# Nanobody design against a death-on-curing family toxin

The target is a type II toxin-antitoxin system death-on-curing family toxin from Thermoleophilia.

Target sequence: MIPRWRPTVEDYLDLAAVVLDTEHGTLARLPRAALAESAVEAPFASFGGQEAYPDLVEQAAVLVEHLVQNHPLPDGNKRAGFLMAARFLEANGRPWGPQDVERDAGLIEELAAGRVSRAAVTAWITERSG

Starting binder, a nanobody numbered sequentially along its chain: EVQLQASGGGLVQAGGSLRLSCAASGRLSDISYTAWFRQAPGKEREFVTAIFSNGIIWSYTDSVKGRFTISRDNAKNTVYLEMNSLKPEDTAVYYCATIDFDFDSSDNIRGYYYYWGQGTQVTVSS

Predicted structure:
């Protein structure tokens, strides 16, 4: 059995550097960089000796939720958060799709604003990946 | 409209090498990336590696690290997967896909588009 791939803050910052057209090192020195680390670790939290989120799709929902809402970057948090969750899913055998994304436009915005639940994000990812 | 053509598969002895190509037509955004996936008989599709349009390598799945190298040639709009030290467990149909994301000025996702190439068979004999 292949262990589940888990992103690191370094993976996120590499992605964020592409999104912002800047260098990893520049982002790593920003005051809010620690918020990215907590966001990346959140899906894999344990509680009372048990994983809080054992399901892959829910882990991805937690990941995008925290990266988008924690606002670790000065700009591009929605883009970087979505792409990180998509990469996480792809790396674990669940590539992102299908292609009708205009109906999904705004979900990440609603997530950033705190207007959608994690259950709704999890359902959305379930429909749009696999 | 983007179209992809994957090629370069074949039969090779364990320990051997192959180079797969994924040629793209059409224009992709700066934040698009091209990924290689593989699917062995009776198994789910597995991510292998990906590269952004600007050449930054996104990641390698652990089972291929140190053996596979992804690269791109912007002049030919082609992504390559150089596979070395091949093992029988690398036997699979390999697919390339390019993922293009469209964001508005407020960073909302306006669209995302997957463009898939046809698979190319890689068979590694023991």
């Amino acid at each position: 059995m292949i262990p589940r791939w888990r992103p690191t803050v370094e993976d996120y910052l590499d992605l964020a550097a592409v999104v912002l057209d800047t260098e990893h090192g520049t982002l790593a020195r920003l005051p809010r960089a620690a918020l990215a680390e907590s966001a990346v670790e959140a899906p894999f939290a344990s509680f009372g000796g048990q994983e809080a989120y054992p399901d892959l799709v829910e882990q991805a929902a937690v990941l995008v939720e925290h990266l988008v809402q924690n606002h670790p970057l000065p700009d591009g948090n929605k883009r970087a958060g979505f792409l990180m969750a998509a990469r996480f899913l792809e790396a674990n055998g669940r590539p992102w799709g299908p292609q009708d994304v205009e109906r999904d436009a705004g979900l990440i915005e609603e997530l950033a604003a705190g207007r959608v639940s994690r259950a709704a994000v999890t359902a959305w990812i379930t429909e749009r990946s696999g | 409209e983007v179209q992809l053509q994957a090629s370069g598969g074949g039969l090779v002895q364990a320990g051997g090498s192959l180079r797969l190509s994924c040629a793209a037509s059409g224009r992709l955004s700066d934040i698009s990336y091209t990924a290689w996936f593989r699917q062995a008989p009776g198994k789910e599709r597995e991510f292998v590696t990906a590269i952004f349009s600007n050449g930054i390598i996104w990641s390698y799945t652990d089972s291929v690290k140190g053996r596979f190298t992804i690269s791109r040639d912007n002049a030919k709009n082609t992504v390559y997967l150089e596979m070395n030290s091949l093992k029988p467990e690398d036997t699979a149909v390999y697919y390339c896909a390019t993922i293009d994301f469209d964001f508005d000025s407020s960073d909302n996702i306006r669209g995302y588009y997957y463009y898939w190439g046809q698979g190319t068979q890689v068979t590694v004999s023991s």

All structures and outcomes here are computed predictions, and binding was never measured.

## 1. F101A and N108R

In the binder's CDR3, F101 rests against target F82 and L83, and N108 against target E109. Editing both gives a predicted gain in binding, and the candidate becomes the baseline. A101 only grazes L83, but R108 forms salt bridges with target E102 and E109. This charge pairing may outweigh the lost aromatic contact, although neither edit is tested alone.

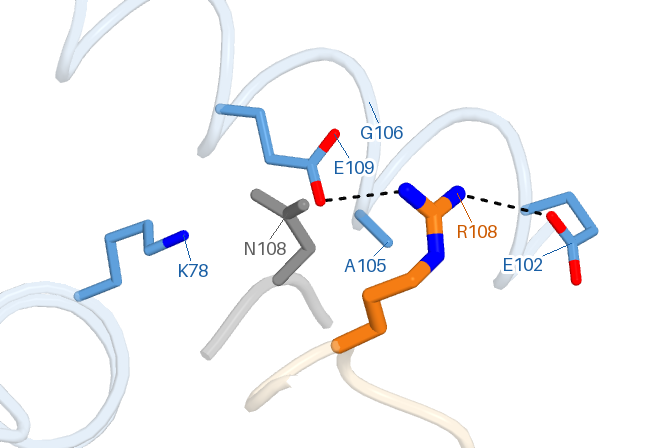
N108R near target E102, A105 and E109, with the old side chain in gray, the new one in orange and target residues in blue. These views use one predicted model apiece and draw its polar contacts as dashes; the description keeps to bonds found in a majority of the models.

## 2. Y112M

Binder Y112, in CDR3, hydrogen-bonds to target E90 and lies against F82, L83, A86, W96 and P98. Methionine is predicted to impair binding, so tyrosine stays. M112 reaches only F82 and A86, suggesting that the site needs both a broad ring and a hydroxyl.

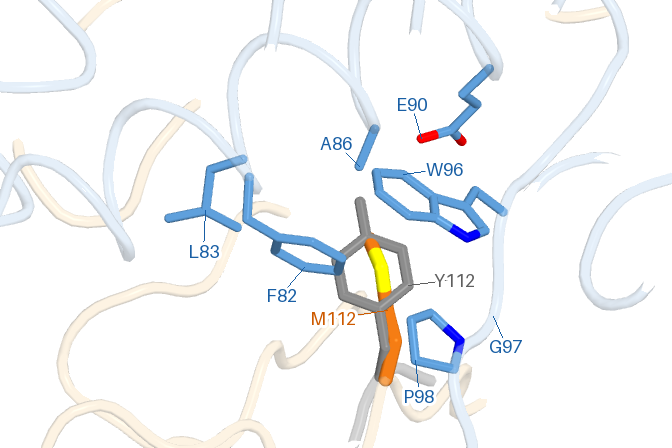
Y112M with target F82, A86, E90 and W96.

## 3. Y33K and I109L

Y33, in CDR1, touches target R87 and hydrogen-bonds to E90, while I109, in CDR3, contacts target F82, D104 and A105. The candidate shows a predicted loss and is dropped. It cannot be placed reliably on the target, leaving its contacts and the cause unknown.

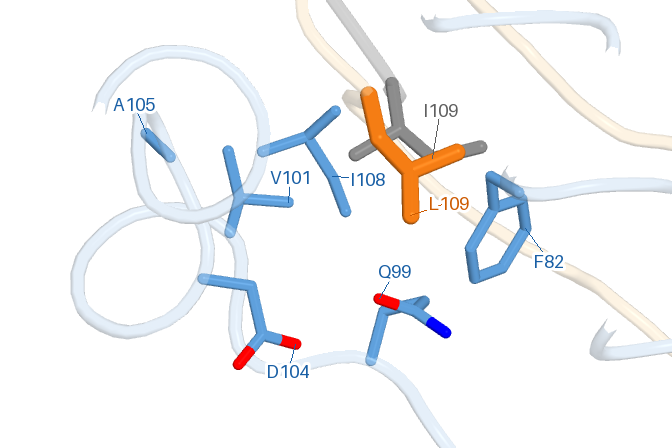
I109L with target F82, D104 and A105.

## 4. S59Y and I99W

S59, in CDR2, hydrogen-bonds to target W5, and I99, in CDR3, leans on target E90. A large predicted loss follows, and the baseline stands. The binding geometry is uncertain, so crowding by the bulkier rings is only a possible explanation.

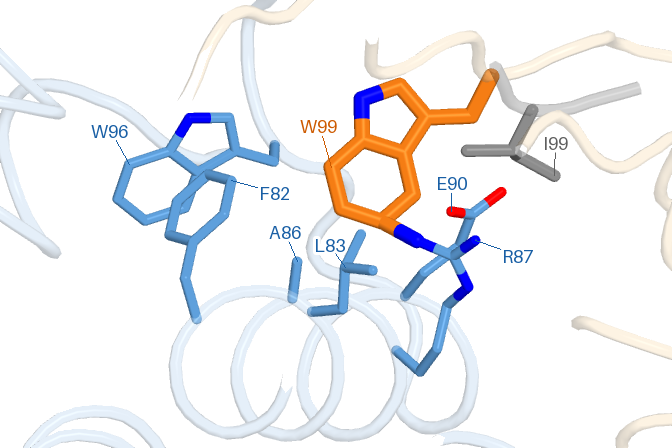
I99W with target A86, R87 and E90.

## 5. D102Y

Binder D102, in CDR3, makes no persistent contact with the target. Tyrosine is predicted to improve binding and enters the baseline. Y102 also stays clear, while binder F103 gains contact with target F82 and binder R108 loses its bridge to target E102. The benefit may be indirect, through loop shape or reduced negative charge.

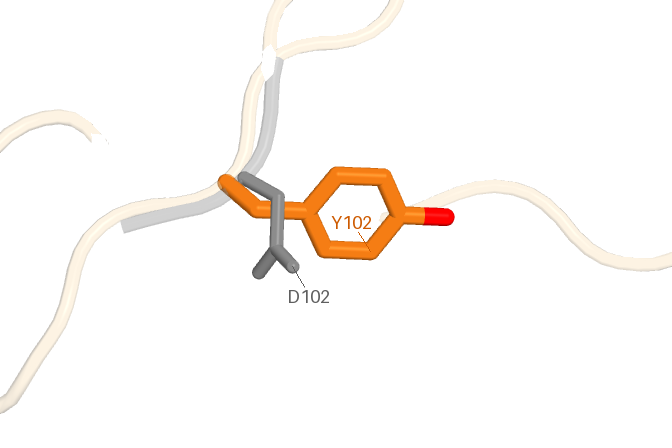
D102Y, with no target residue near enough to draw.

## 6. S53R and Y114R

S53, in CDR2, has no lasting target contact. Y114, in CDR3, lies along target E90, P95 and W96, hydrogen-bonding to E90 and the W96 backbone. The pair yields a predicted gain and is carried forward.

R114 keeps the backbone bond and forms a salt bridge with E90, while R53 remains unengaged. Binder framework residue E46 also pairs with target R4. Charge matching at E90 is a plausible cause, but the edits are not separated.

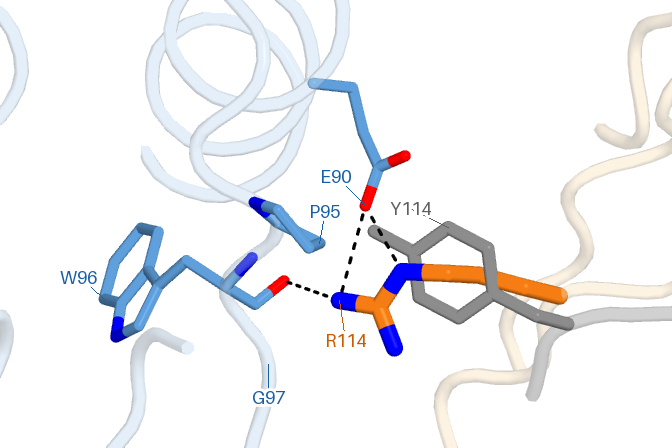
Y114R with target E90, P95 and W96.

## 7. I31F, I56K and R110W

I31 (CDR1) touches target V18, and I56 (CDR2) touches target D14. R110 (CDR3) lies against target V101 and forms a salt bridge with E102. Together the edits are predicted to impair binding severely and are discarded. F31 shifts to V19, K56 forms no bridge to D14, and W110 merely brushes V101. Losing the E102 pairing may contribute.

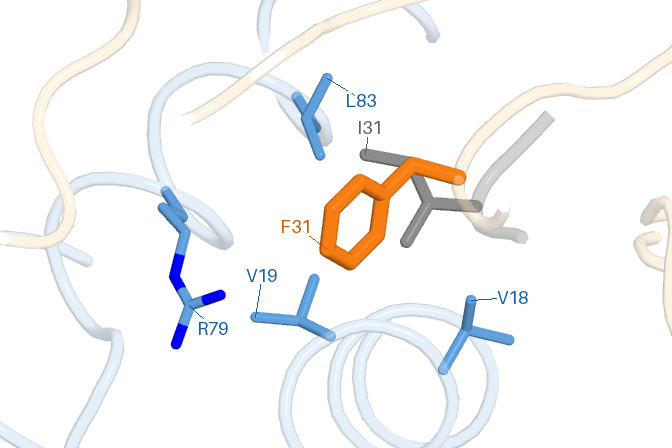
I31F with target V18, V19 and L83.

## 8. I56L, W58Y and R110F

Binder I56 and R110 still contact target D14 and V101/E102, respectively. W58, in CDR2, spans target D11, L15, M84 and R87, with hydrogen bonds to the D11 backbone and R87. The predicted loss is large, leaving the baseline unchanged. L56 retains D14, but the smaller Y58 touches only R87, and F110 cannot pair with E102. Either deficit could matter.

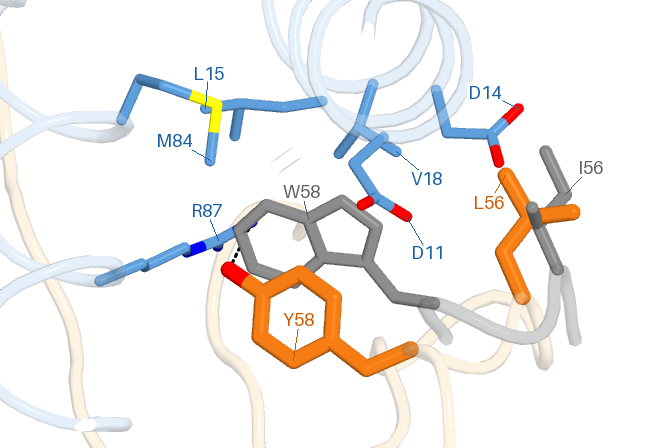
W58Y and I56L with target D11, D14, L15, M84 and R87.

## 9. I99V

In this baseline, binder I99 has no consistent target contact. Shortening it to valine causes a large predicted loss, and isoleucine is retained. V99 skims target E90, and binder W58 loses its backbone bond to target R87. These changes hardly explain so large an effect; I99 may support CDR3 from within.

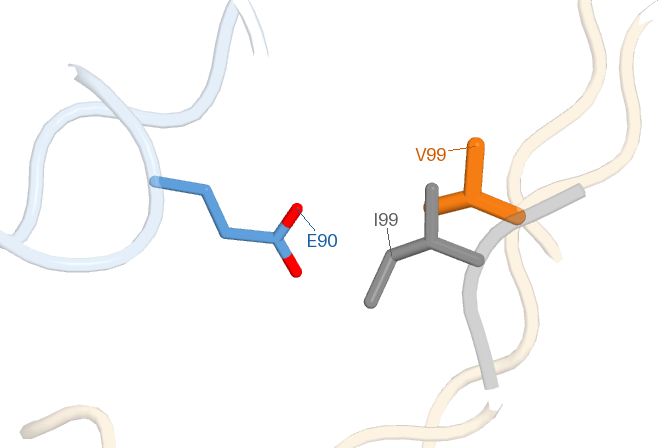
I99V with target E90.

## 10. D30G, S59E and R114I

D30, in CDR1, lightly touches target V18. Binder S59 hydrogen-bonds to target W5, and R114 engages target E90 and the W96 backbone. This candidate is predicted to impair binding greatly and is set aside. G30 loses contact, and E59 keeps the W5 bond but brings negative charge near target D11. I114 touches W96 without either polar interaction. Repulsion and the missing salt bridge probably both hurt.

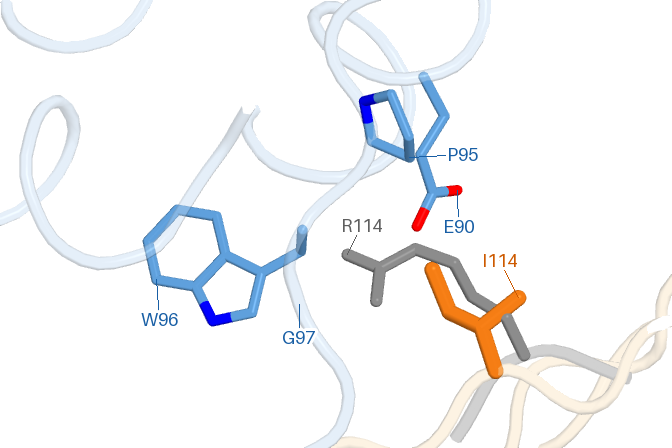
R114I with target E90, P95 and W96.

## 11. Y33I and S59F

Binder Y33 rests on target R87, and S59 hydrogen-bonds to target W5. The result is a predicted loss, and neither edit is kept. I33 still meets R87. F59 touches W5 and A91 without the hydrogen bond, while binder F47 loses its W5 and R87 contacts. The new ring may displace its neighbor.

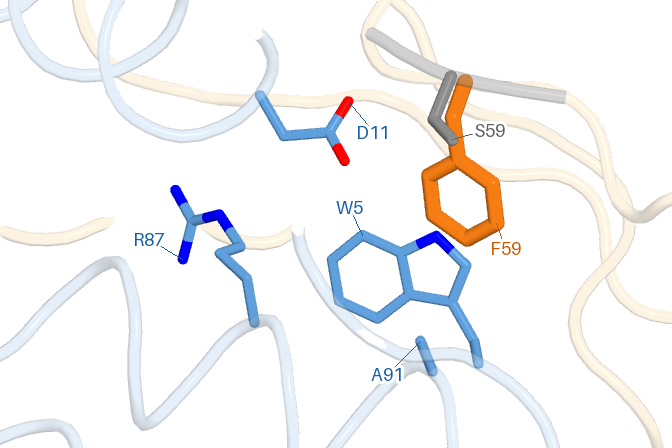
S59F with target W5, D11, R87 and A91.

## 12. F103N

F103, in CDR3, covers target R79, F82 and L83. Asparagine brings a large predicted loss, so phenylalanine remains. N103 reaches only R79, probably because a small polar amide is a poor partner for the hydrophobic F82/L83 patch.

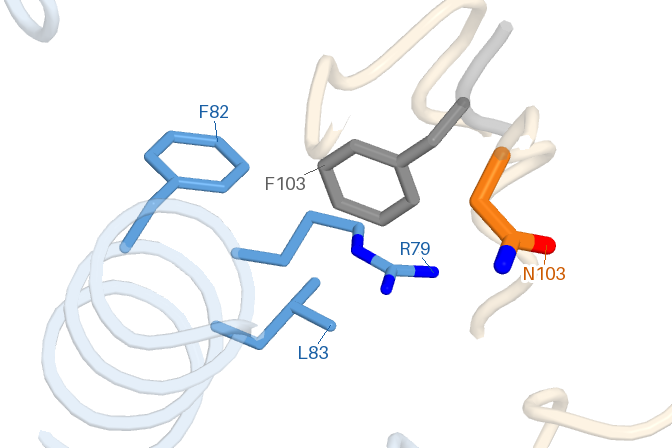
F103N with target R79, F82 and L83.

## 13. D30S, I57P and I109P

Binder D30 grazes target V18, and I57, in CDR2, grazes target D14. Binder I109 contacts target F82, P98 and A105. The combination is predicted to improve binding and becomes the baseline.

S30 and P57 remain peripheral. P109 keeps F82 and A105, trading P98 for D104 and I108. Proline restricts the backbone and may hold the loops in a suitable shape, though no single edit can be credited.

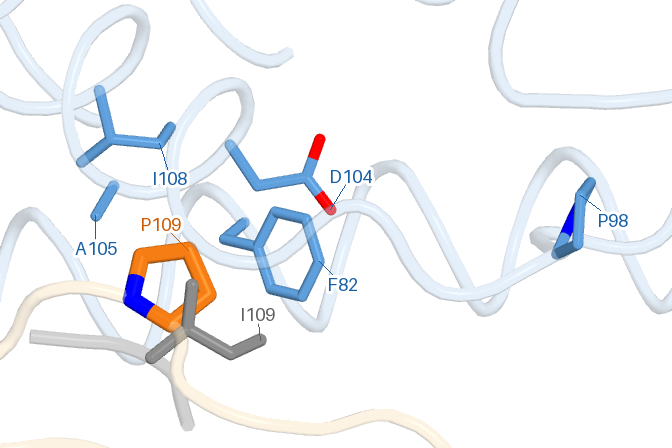
I109P with target F82, D104, A105 and I108.

## 14. S106N and R110Y

S106, in CDR3, hydrogen-bonds through its backbone to target K78, and binder R110 contacts target V101 and E102. A predicted loss keeps this candidate out of the baseline. N106 preserves the backbone bond, while Y110 retains only V101, making the broken E102 salt bridge the likelier cause.

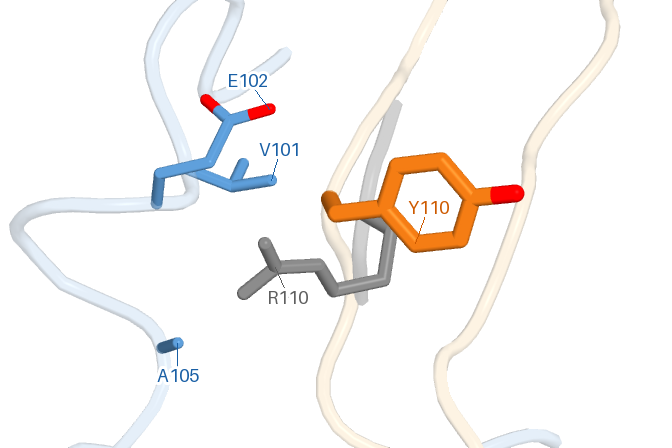
R110Y with target V101, E102 and A105.

## 15. D107N and R110L

D107, in CDR3, touches target K78 and forms a salt bridge with R79, despite the like charge of nearby D75. Binder R110 pairs with target E102. Replacing both is predicted to impair binding sharply, and the edits are dropped. N107 hydrogen-bonds to R79, and L110 has only faint contact with V101. Relieving repulsion from D75 apparently cannot offset the lost charge pairs.

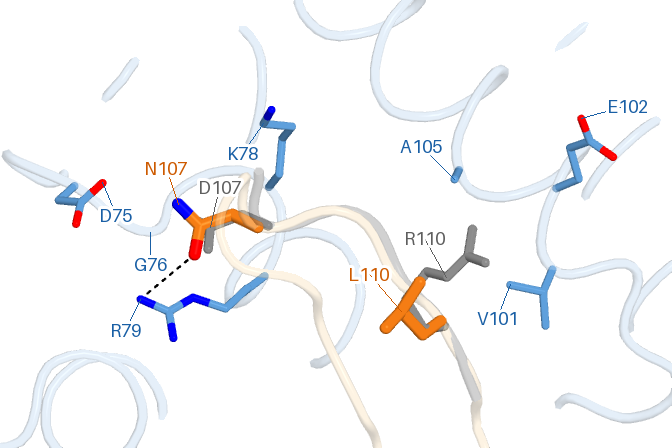
D107N and R110L with target D75, K78, R79, V101 and E102.

## 16. R110Y and Y113L

Binder R110 contacts target V101 and E102, and Y113, in CDR3, lies against target Q99. The baseline is retained after a large predicted loss. Y110 again lacks the salt bridge, L113 loses Q99, and binder S59 loses backbone bonds to target W5 and D11. The steeper drop than in candidate 14 suggests that Y113 also contributes.

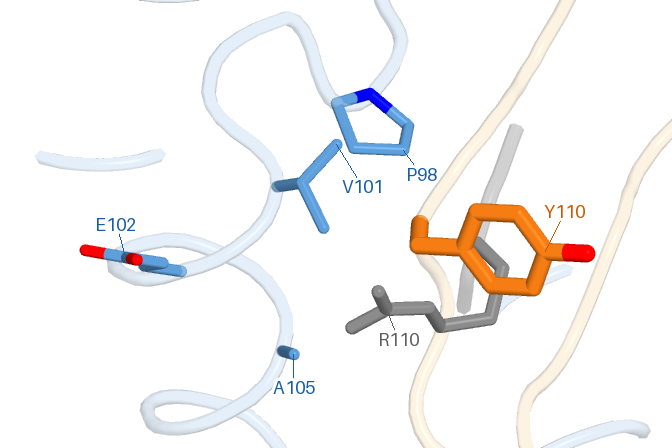
R110Y with target P98, V101 and E102.

## 17. R53K and R114Y

Binder R53 has no stable target contact, whereas R114 pairs with target E90 and bonds to the W96 backbone. The predicted loss is large, and both arginines stay. K53 remains unengaged. Y114 keeps the backbone bond but lacks the salt bridge, and the bridge from binder E46 to target R4 disappears. This mirrors candidate 6 and points to arginine at 114, although position 53 again changes alongside it.

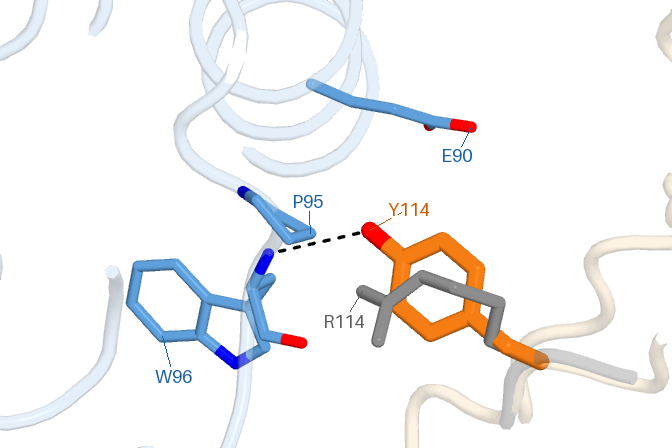
R114Y with target E90, P95 and W96.

## 18. S59L and Y112T

Binder S59 now hydrogen-bonds to target W5 and D11 through both side chain and backbone. Y112 contacts target F82, A86 and W96 and bonds to E90 and Q99. These edits produce a large predicted loss and are not adopted. No dependable bound arrangement emerges, but removing the serine hydroxyl and the tyrosine ring could weaken separate anchors.

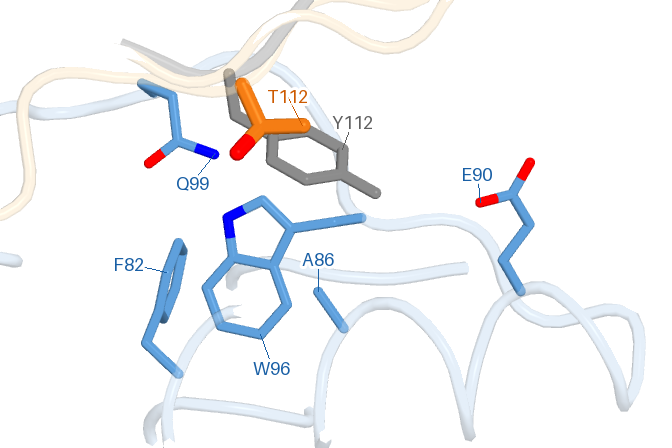
Y112T with target F82, A86, E90, W96 and Q99.

## Best design and target preferences

Candidate 13 is the best overall, with a confidently modelled interface and a large predicted gain over the start. It carries D30S, S53R, I57P, F101A, D102Y, N108R, I109P and Y114R.

Final sequence: EVQLQASGGGLVQAGGSLRLSCAASGRLSSISYTAWFRQAPGKEREFVTAIFRNGIPWSYTDSVKGRFTISRDNAKNTVYLEMNSLKPEDTAVYYCATIDAYFDSSDRPRGYYRYWGQGTQVTVSS

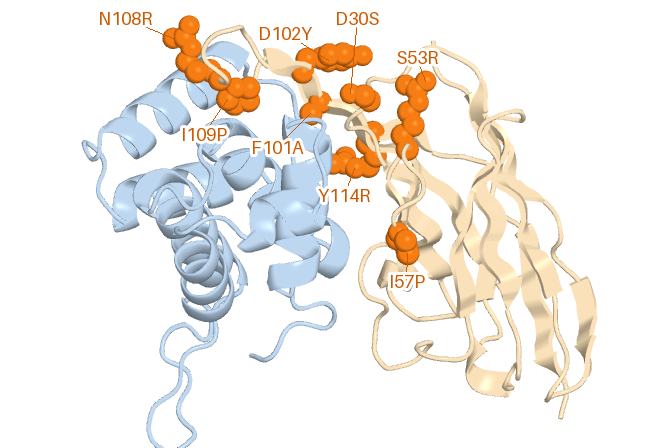
The final complex, with the target in pale blue, the binder in pale orange and side chains that differ from the start as orange spheres.

The predictions favor aromatic residues at binder positions 103 and 112 over the target's hydrophobic surface around F82, as single edits show. Compact P109 fits beside it. Around this patch they favor complementary charges: binder R114 with target E90, R110 with E102, D107 with R79, and R108 near E109. That evidence comes from combined edits, but every candidate that replaces R110 shows a predicted loss.

In CDR2, the predictions favor a large ring at 58 against target W5 and R87, and a small hydrogen-bonding serine at 59 beside target W5 and D11. I99 and Y102 are preferred despite lacking direct contact. Changes to avoid are shrinking the aromatic anchors, neutralizing the paired charges, shortening I99, and placing bulk or negative charge at 59.